# Design review: a minibinder against Rex

The target is the redox-sensing transcriptional repressor Rex from Maridesulfovibrio salexigens.

Target sequence: MKTQNIPKATIKRLAVYIQVLTGLKRDGVEVISSEKLARACSVNPSQIRKDLAYFGEFGVRGVGYYVHELISSIKQSLGVDRVWGCALVGVGNLGRALLRHKEFALRGFSIRAAFDCDPYKIGEVVSGLEVVCTRQFKARVEELGLEIGIITTPPERAQRAANYLVDGGIKGIVNFAQARIDVPKNVPVEYVDFTHHFYSVAFNISSME

Starting binder sequence: GRPMTKSEAADQLVAEYFKFSDIYIMLEAAVNALDDAANDDDDVDEDDVKDDREAVPSFLAQLIPIARKMIEARAVLAQ

The predicted pose of the binder on its target:
């Protein structure tokens, strides 16, 4: 399987392509032309062909792309042909919303454990998960197959959450806390920034008027 | 209408964020395709360029109401 040399922008577009292709498969579409796939994804056919070239030959001359095979190949290349176990730290309003939200599960990420240090939250059941004290994280990692940490604490508690996750051997972090965290270089961190893209969009709109 | 609760705001913020992210990625793809067409020596397919040119303002128009809902939800969560 070749996942090396794929640009980050291509990886992000592939995630959208999987969503479109999965919908097509659900609707019973078995084969789709590059032109129709590009339109369904709202991209140029040239961009689709460039992105898909990283996965070798797809498409059969005169036929198009076999939807099921393309989905399988993209998922395997992205490492999402398996389920990733996730731990959520910070069971406040945002944490509860993520526990209720199906998008992670639909994309192959299973939130298997929820952690908080607030004694009033420990023992509460949220979306079928009992909230466990964050101090118990290390003891639960192997039992539950926890690989990705999701931080939904207030900003001032984000570093403490990250410390528990790193100490327990987490492989990567998705940080919703709106705060910078300091972790070892071998632990990738993705920051979810609700604000930065808004300013870019607003500027582009103002420039177009 | 009654004020949105913090729980409702968190649900809204999460849902709208995923919509925003998906559309923003597609906007980037359209912008990149237009940049490629402007810089390539190859023959340019005018139908592809027209499609990308029309898609950019459409994606921006879709992002505005989503962004407003996210800003509104964030304000409630910050109270």
């Amino acid at each position: 399987m070749k996942t090396q040399n794929i640009p980050k922008a291509t990886i992000k577009r592939l995630a959208v392509y999987i969503q479109v292709l999965t919908g097509l498969k659900r609707d019973g579409v078995e084969v789709i032309s590059s032109e129709k796939l590009a339109r369904a994804c709202s991209v140029n056919p040239s961009q689709i062909r460039k992105d898909l070239a990283y996965f070798g030959e797809f498409g059969v001359r005169g036929v198009g792309y076999y939807v099921h095979e393309l989905i399988s190949s993209i998922k395997q290349s992205l490492g999402v042909d398996r389920v990733w176990g996730c731990a959520l730290v910070g069971v406040g309003n945002l944490g509860r919303a993520l526990l209720r939200h199906k998008e992670f599960a639909l994309r192959g990420f299973s939130i298997r454990a929820a952690f908080d240090c607030d004694p009033y939250k420990i023992g509460e059941v949220v979306s079928g998960l009992e909230v466990v004290c964050t101090r118990q994280f290390k003891a639960r990692v192997e039992e539950l197959g926890l690989e990705i940490g999701i931080i939904t604490t207030p900003p001032e508690r984000a570093q403490r959450a990250a410390n528990y996750l790193v100490d327990g051997g987490i492989k990567g972090i998705v940080n919703f806390a709106q705060a910078r965290i300091d972790v070892p270089k071998n632990v990738p961190v993705e920051y979810v920034d609700f604000t930065h893209h808004f300013y870019s969009v607003a500027f582009n709109i103002s420039s177009m008027e | 209408g009654r004020p949105m609760t913090k729980s409702e705001a968190a649900d809204q913020l999460v849902a709208e964020y995923f919509k925003f992210s998906d559309i923003y990625i597609m906007l980037e793809a359209a912008v990149n395709a237009l940049d490629d067409a402007a810089n390539d020596d190859d023959d340019v397919d005018e139908d592809d360029v027209k499609d990308d040119r029309e898609a950019v303002p459409s994606f921006l128009a879709q992002l505005i109401p989503i962004a407003r809902k996210m800003i509104e939800a964030r304000a409630v969560l910050a109270q």

All structures and outcomes here are computed predictions, not measurements.

## The surface around target N93 and F194

Introduce K6→N/L77→Q into the starting binder and what you get is a large decline in predicted binding. In the parent, meaning the best design so far, K6 on helix 1 grazes target N93, and L77 on helix 2 rests against the same residue. The variant has no reliable pose, so its contacts cannot be read. Losing the leucine's nonpolar packing may matter, but the two replacements are not tested apart. Neither is kept.

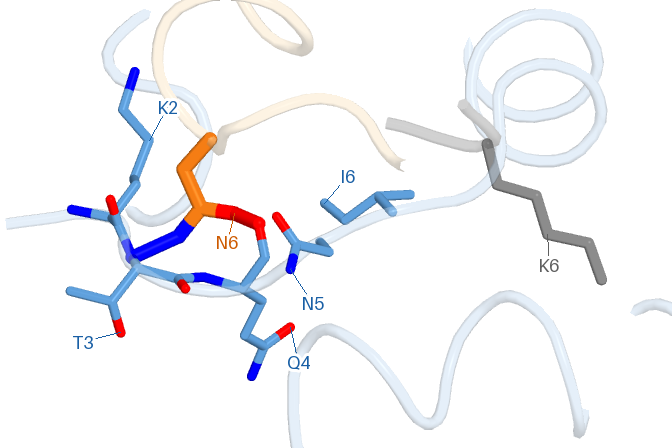
K6→N near target K2, T3, Q4, N5 and I6, with the parent laid onto the variant's pose, the old side chain in gray, the new one in orange and target residues in blue. Dashes in these pictures mark polar contacts in a single prediction; the text goes by what most predictions agree on, which may be fewer bonds.

The Y17→I variant is expected to show far weaker binding than the parent. Binder Y17, on helix 1, lies against target V192 and F194, whereas with isoleucine the binder cannot be placed with confidence. A short, branched side chain probably cannot cover this hydrophobic patch as a broad aromatic ring does. The parent keeps Y17.

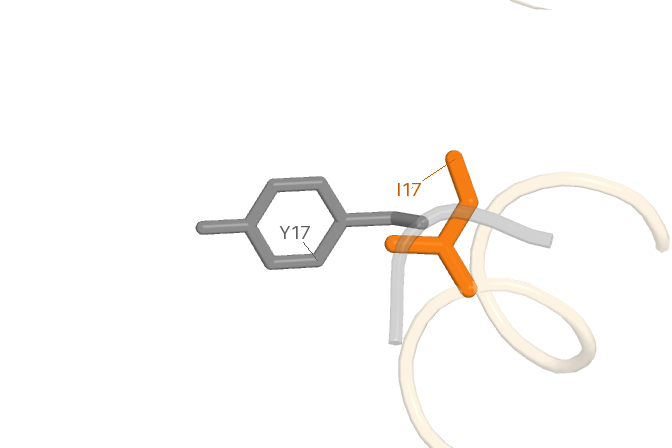
Y17→I, with the parent overlaid on the variant's pose and no target residue near enough to draw.

## Target M208, K12 and the S42 loop

Carrying K6→S/P57→M, the binder is predicted to bind much like the parent. Its S6 only brushes target N93, as the lysine does. On helix 2, M57 settles against target M208, which the proline scarcely reaches. Binder R53 also gains contact with M208 while L60 loses it, and on helix 1, A29 picks up target A9 while F18 leaves target H101. Packing seems to be redistributed with no net benefit, and the parent stands.

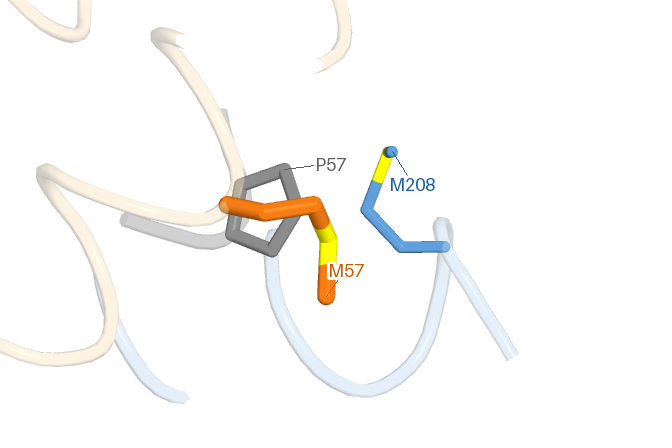
P57→M beside target M208, with the parent overlaid on the variant's pose.

The modelled outcome of I25→V/F59→T is a more stable complex. On helix 1, I25 touches target K12 and R13, and the smaller valine retains K12. On helix 2, F59 leans on target S42, while threonine makes no lasting contact. These losses do not explain the gain, although removing a bulky ring beside a polar loop residue could help. Both replacements enter the parent, with neither credited alone.

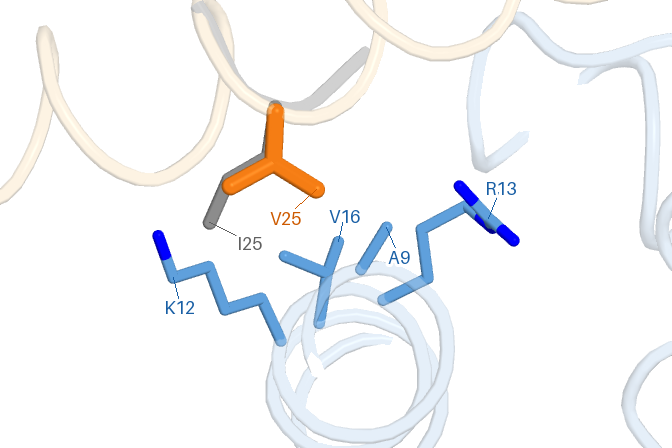
I25→V with target A9, K12, R13 and V16.

Introduce D51→S and what you get is an improvement in predicted binding. The helix 2 aspartate only skims target N44 and P45, whereas serine sits against N44. A small, neutral side chain may suit this spot because it sheds water more easily than a carboxylate does. S51 is carried forward.

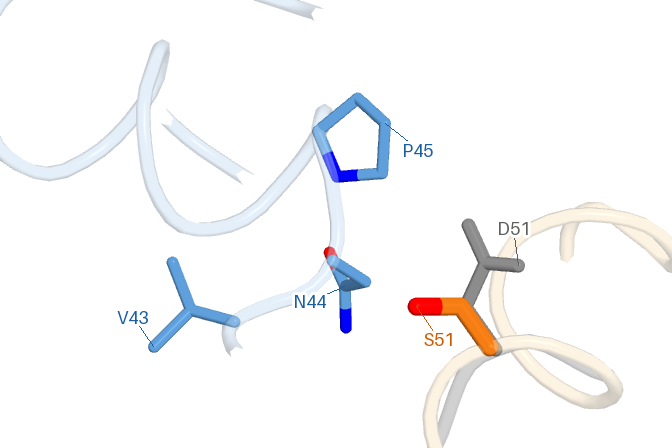
D51→S with target V43, N44 and P45.

## The aromatic residues of binder helix 1

The Y24→F variant is expected to show weaker binding than the parent. Binder Y24 lies across target H197, S200 and V201, but phenylalanine holds only S200. Elsewhere, binder Y17 and M70 gain target H197 and binder L27 gains target N204, while binder A67 loses target F198. Since only a hydroxyl is removed, that group probably helps seat the ring among its polar neighbors. Y24 stays.

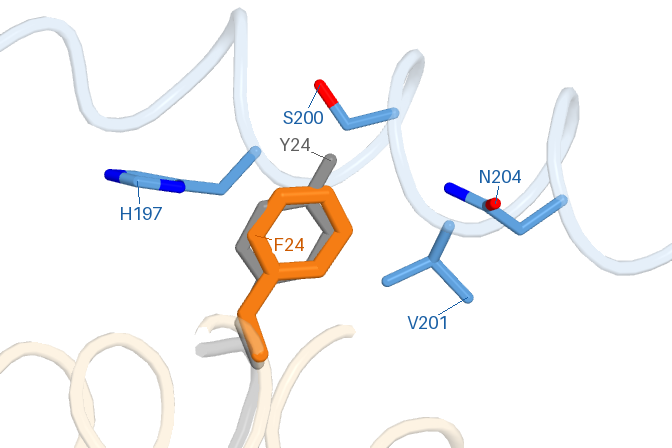
Y24→F with target H197, S200, V201 and N204.

Carrying F18→Y, the binder is predicted to bind far worse than the parent. Either ring meets target H101, E103 and F104, and the only contact lost is between binder R74 and target T195. The contacts do not account for so large a drop. One possibility is that the added hydroxyl is crowded or buried without a partner. F18 is retained.

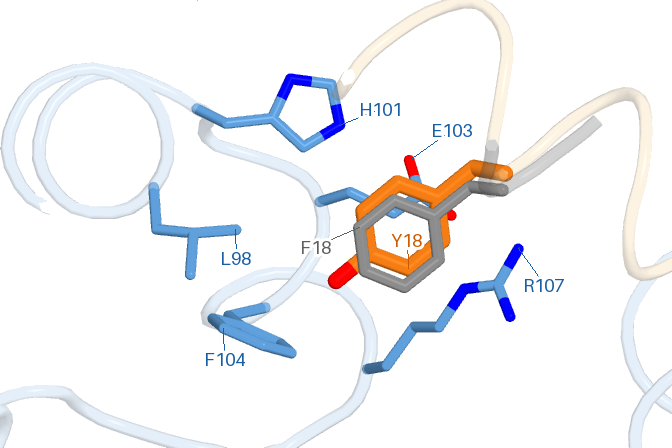
F18→Y with target L98, H101, E103, F104 and R107.

The computed outcome of Y17→W/A29→S/A55→I is a more stable complex. Binder W17 keeps target V192 and F194 and extends to F176. On helix 2, I55 fits against target S42 and V43, where alanine hardly reaches S42, and binder M26 also gains S42. Binder S29 remains peripheral, grazing target R13 as alanine does, and now Q47. Fuller hydrophobic packing at positions 17 and 55 is a plausible cause, though no replacement is isolated. All three join the parent.

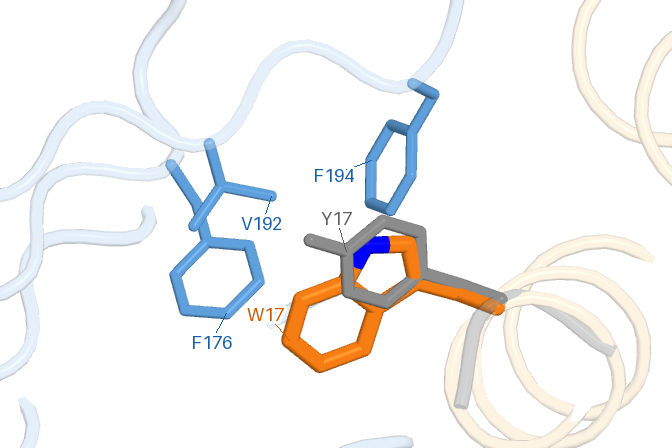
Y17→W with target F176, V192 and F194.

## The target helix bearing R13 and V16

Introduce M26→L/S51→D/I66→P and what you get is a decline in predicted binding. On helix 1, the flexible M26 spans target R13, V16, S42 and V43, while leucine reaches only V16. Binder D51 still touches target N44 but restores a charge that fares worse than serine in the earlier comparison. Position 66 has no steady contact before or after, yet proline may distort helix 2. Among other shifts, binder S29 gains a hydrogen bond to target R13 and binder F20 loses target F198. Any of the three replacements could contribute, and none is kept.

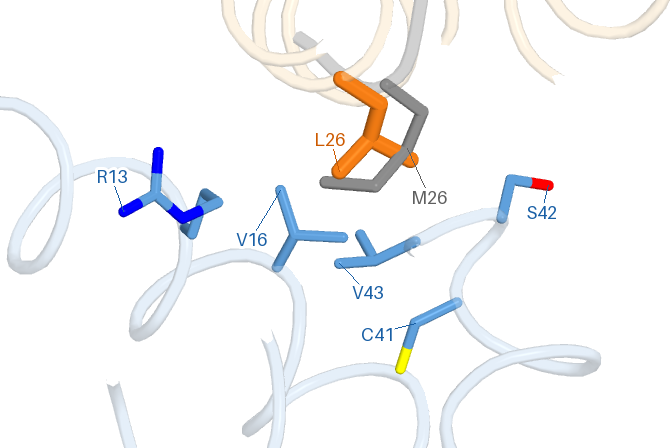
M26→L with target R13, V16, C41, S42 and V43.

The V25→T variant is expected to show binding on par with the parent. Threonine preserves the valine's contacts in this parent, target K12 and R13, and adds V16, while binder S29 forms a hydrogen bond to target R13. The two side chains are similar in size and branching, which may matter more here than polarity. The parent keeps V25.

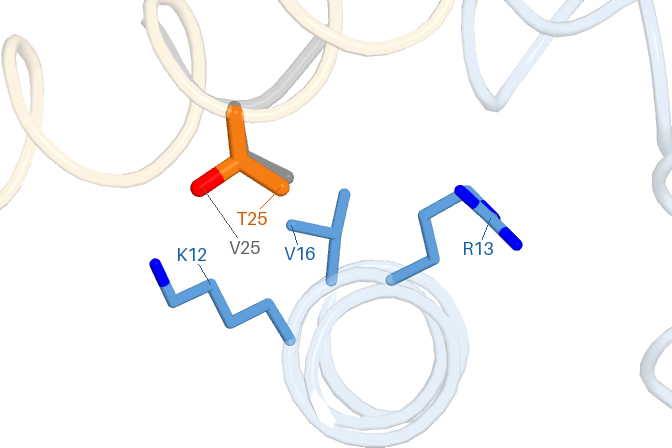
V25→T with target K12, R13 and V16.

## The patch at target T195 and F198

Carrying R74→M, the binder is predicted to bind better than the parent. The arginine, late in helix 2, contacts target T195, and methionine covers both T195 and F198. Binder M26 also gains target C41, and binder P57 closes on target M208. An uncharged, flexible chain probably suits the nonpolar surface of F198 better. M74 is carried forward.

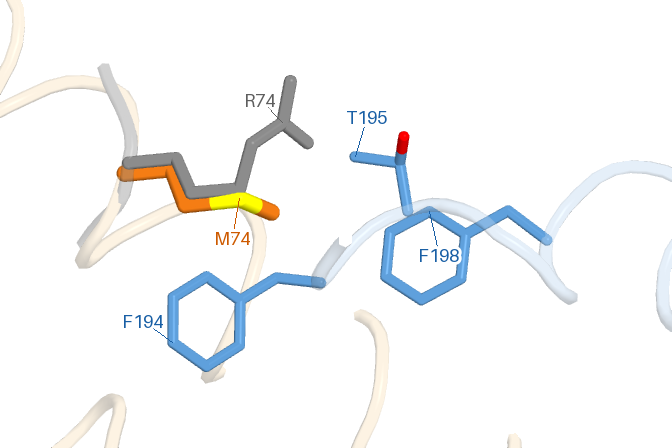
R74→M with target F194, T195 and F198.

## The polar surfaces at target N44 and K12

The modelled outcome of S51→A/D52→N/I71→L is a complex of about the same stability. All three sit on helix 2. Alanine loosens the serine's contact with target N44, and N52 touches N44 without the aspartate's hydrogen bond. Binder L71 meets target F198 just as isoleucine does. Binder D48 loses contacts with target N44 and the S46 backbone, while binder E28 gains a salt bridge to target K12. Gains and losses may cancel, and the parent is unchanged.

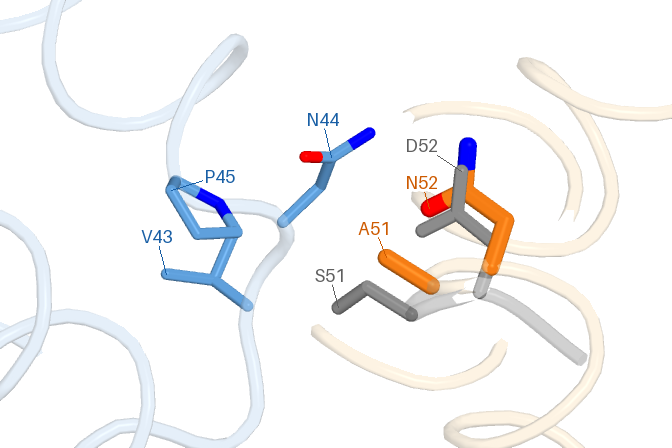
S51→A/D52→N with target V43, N44 and P45.

Introduce S51→V and what you get is no real shift in predicted binding. Valine rests on target N44 as serine does. Binder D48 loses contacts with target S46 and binder M26 leaves target V43, while binder F18 and S29 gain target R107 and R13, respectively. With valine and alanine both tolerated, the benefit of D51→S probably comes from removing the charge more than from adding a hydroxyl. S51 stays.

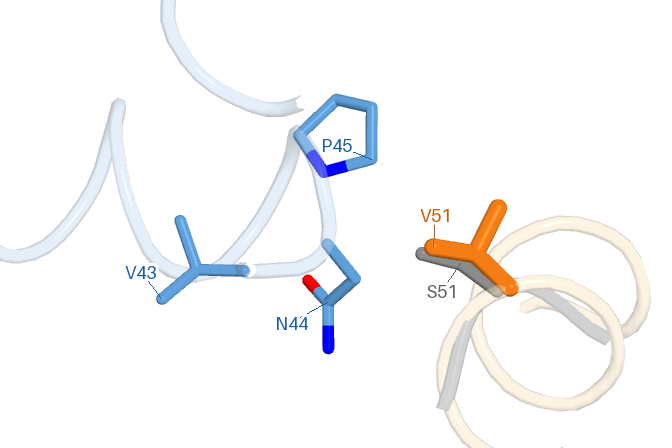
S51→V with target V43, N44 and P45.

The V25→Y variant is expected to show slightly weaker binding than the parent. Tyrosine forms hydrogen bonds to target K12 and H197 but gives up the valine's packing against R13 and V16. Neighboring binder M26 loses target C41 and V43, and binder P57 loses target M208. The large ring may disturb a close fit by a little more than its hydrogen bonds repay. It is not kept.

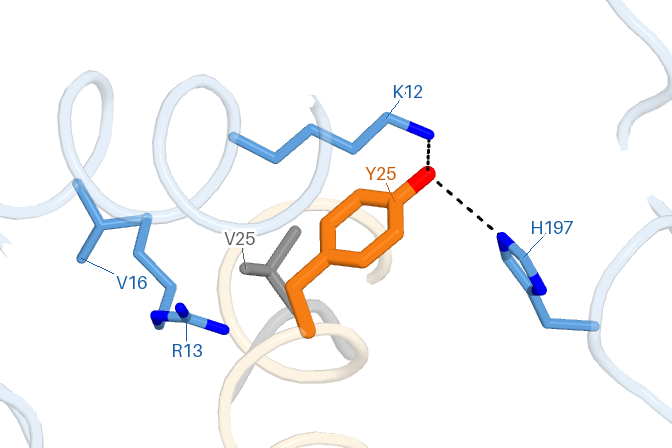
V25→Y with target K12, R13, V16 and H197.

Carrying D52→N alone, the binder is predicted to bind like the parent. Asparagine loses the hydrogen bond to target N44 and only grazes that residue. Binder D48 again loosens from target S46, and binder E28 again pairs with target K12. The bond to N44 appears either dispensable or compensated, and the parent retains D52.

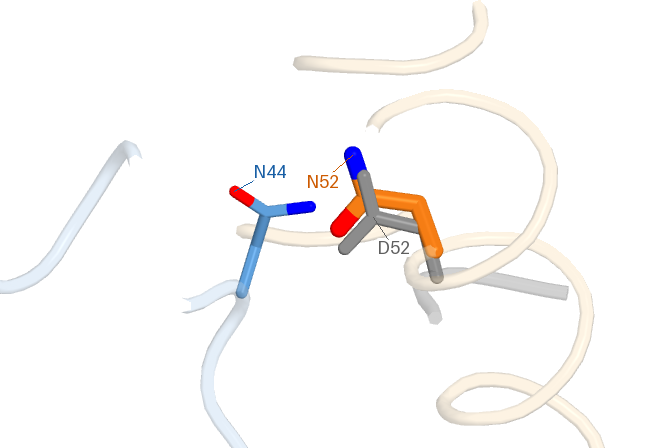
D52→N beside target N44.

## The interface as a whole

The best design is the parent established by R74→M. It differs from the start by Y17→W/I25→V/A29→S/D51→S/A55→I/F59→T/R74→M, and its predicted binding is far better, with a confidently modelled interface.

Final binder sequence: GRPMTKSEAADQLVAEWFKFSDIYVMLESAVNALDDAANDDDDVDEDDVKSDREIVPSTLAQLIPIARKMIEAMAVLAQ

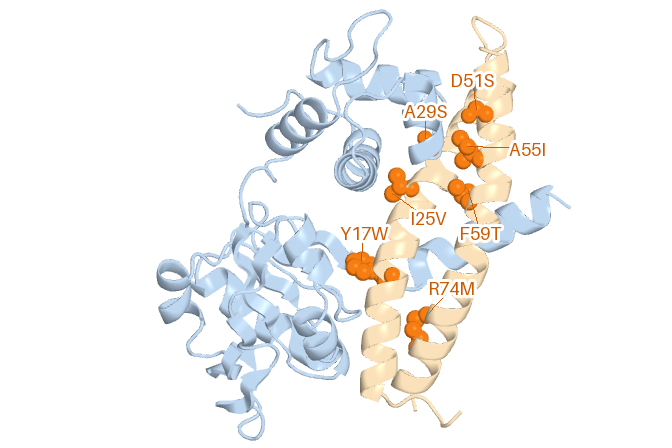
The whole final complex, with the target in pale blue, the binder in pale orange and side chains that differ from the start as orange spheres.

The predictions favor a broad hydrophobic face with particular aromatic residues on helix 1. Binder position 17 suits a large ring over target V192 and F194, position 18 a phenylalanine against target H101, E103 and F104, and position 24 a tyrosine, which forms a hydrogen bond to target S200 in the final model. On helix 2, nonpolar A67, M70, I71 and M74 gather around target F198, with methionine preferred to arginine at 74, while L60 and I64 cover target I205. Binder D11 and D22 form salt bridges to target R100 and R107, though no variant tests them.

Near target K12, V16 and the S42 loop, the predictions favor a compact side chain at binder position 25 and a small, uncharged one at 51, while 52 accepts aspartate or asparagine. Binder M26 and I55 supply packing there, but their support comes only from combined replacements.

The replacements to avoid on this evidence are isoleucine at 17, tyrosine at 18, phenylalanine at 24, aspartate at 51 and, more mildly, tyrosine at 25. Proline at 66, leucine at 26 and the K6→N/L77→Q pair also warrant caution, although their separate effects are unknown.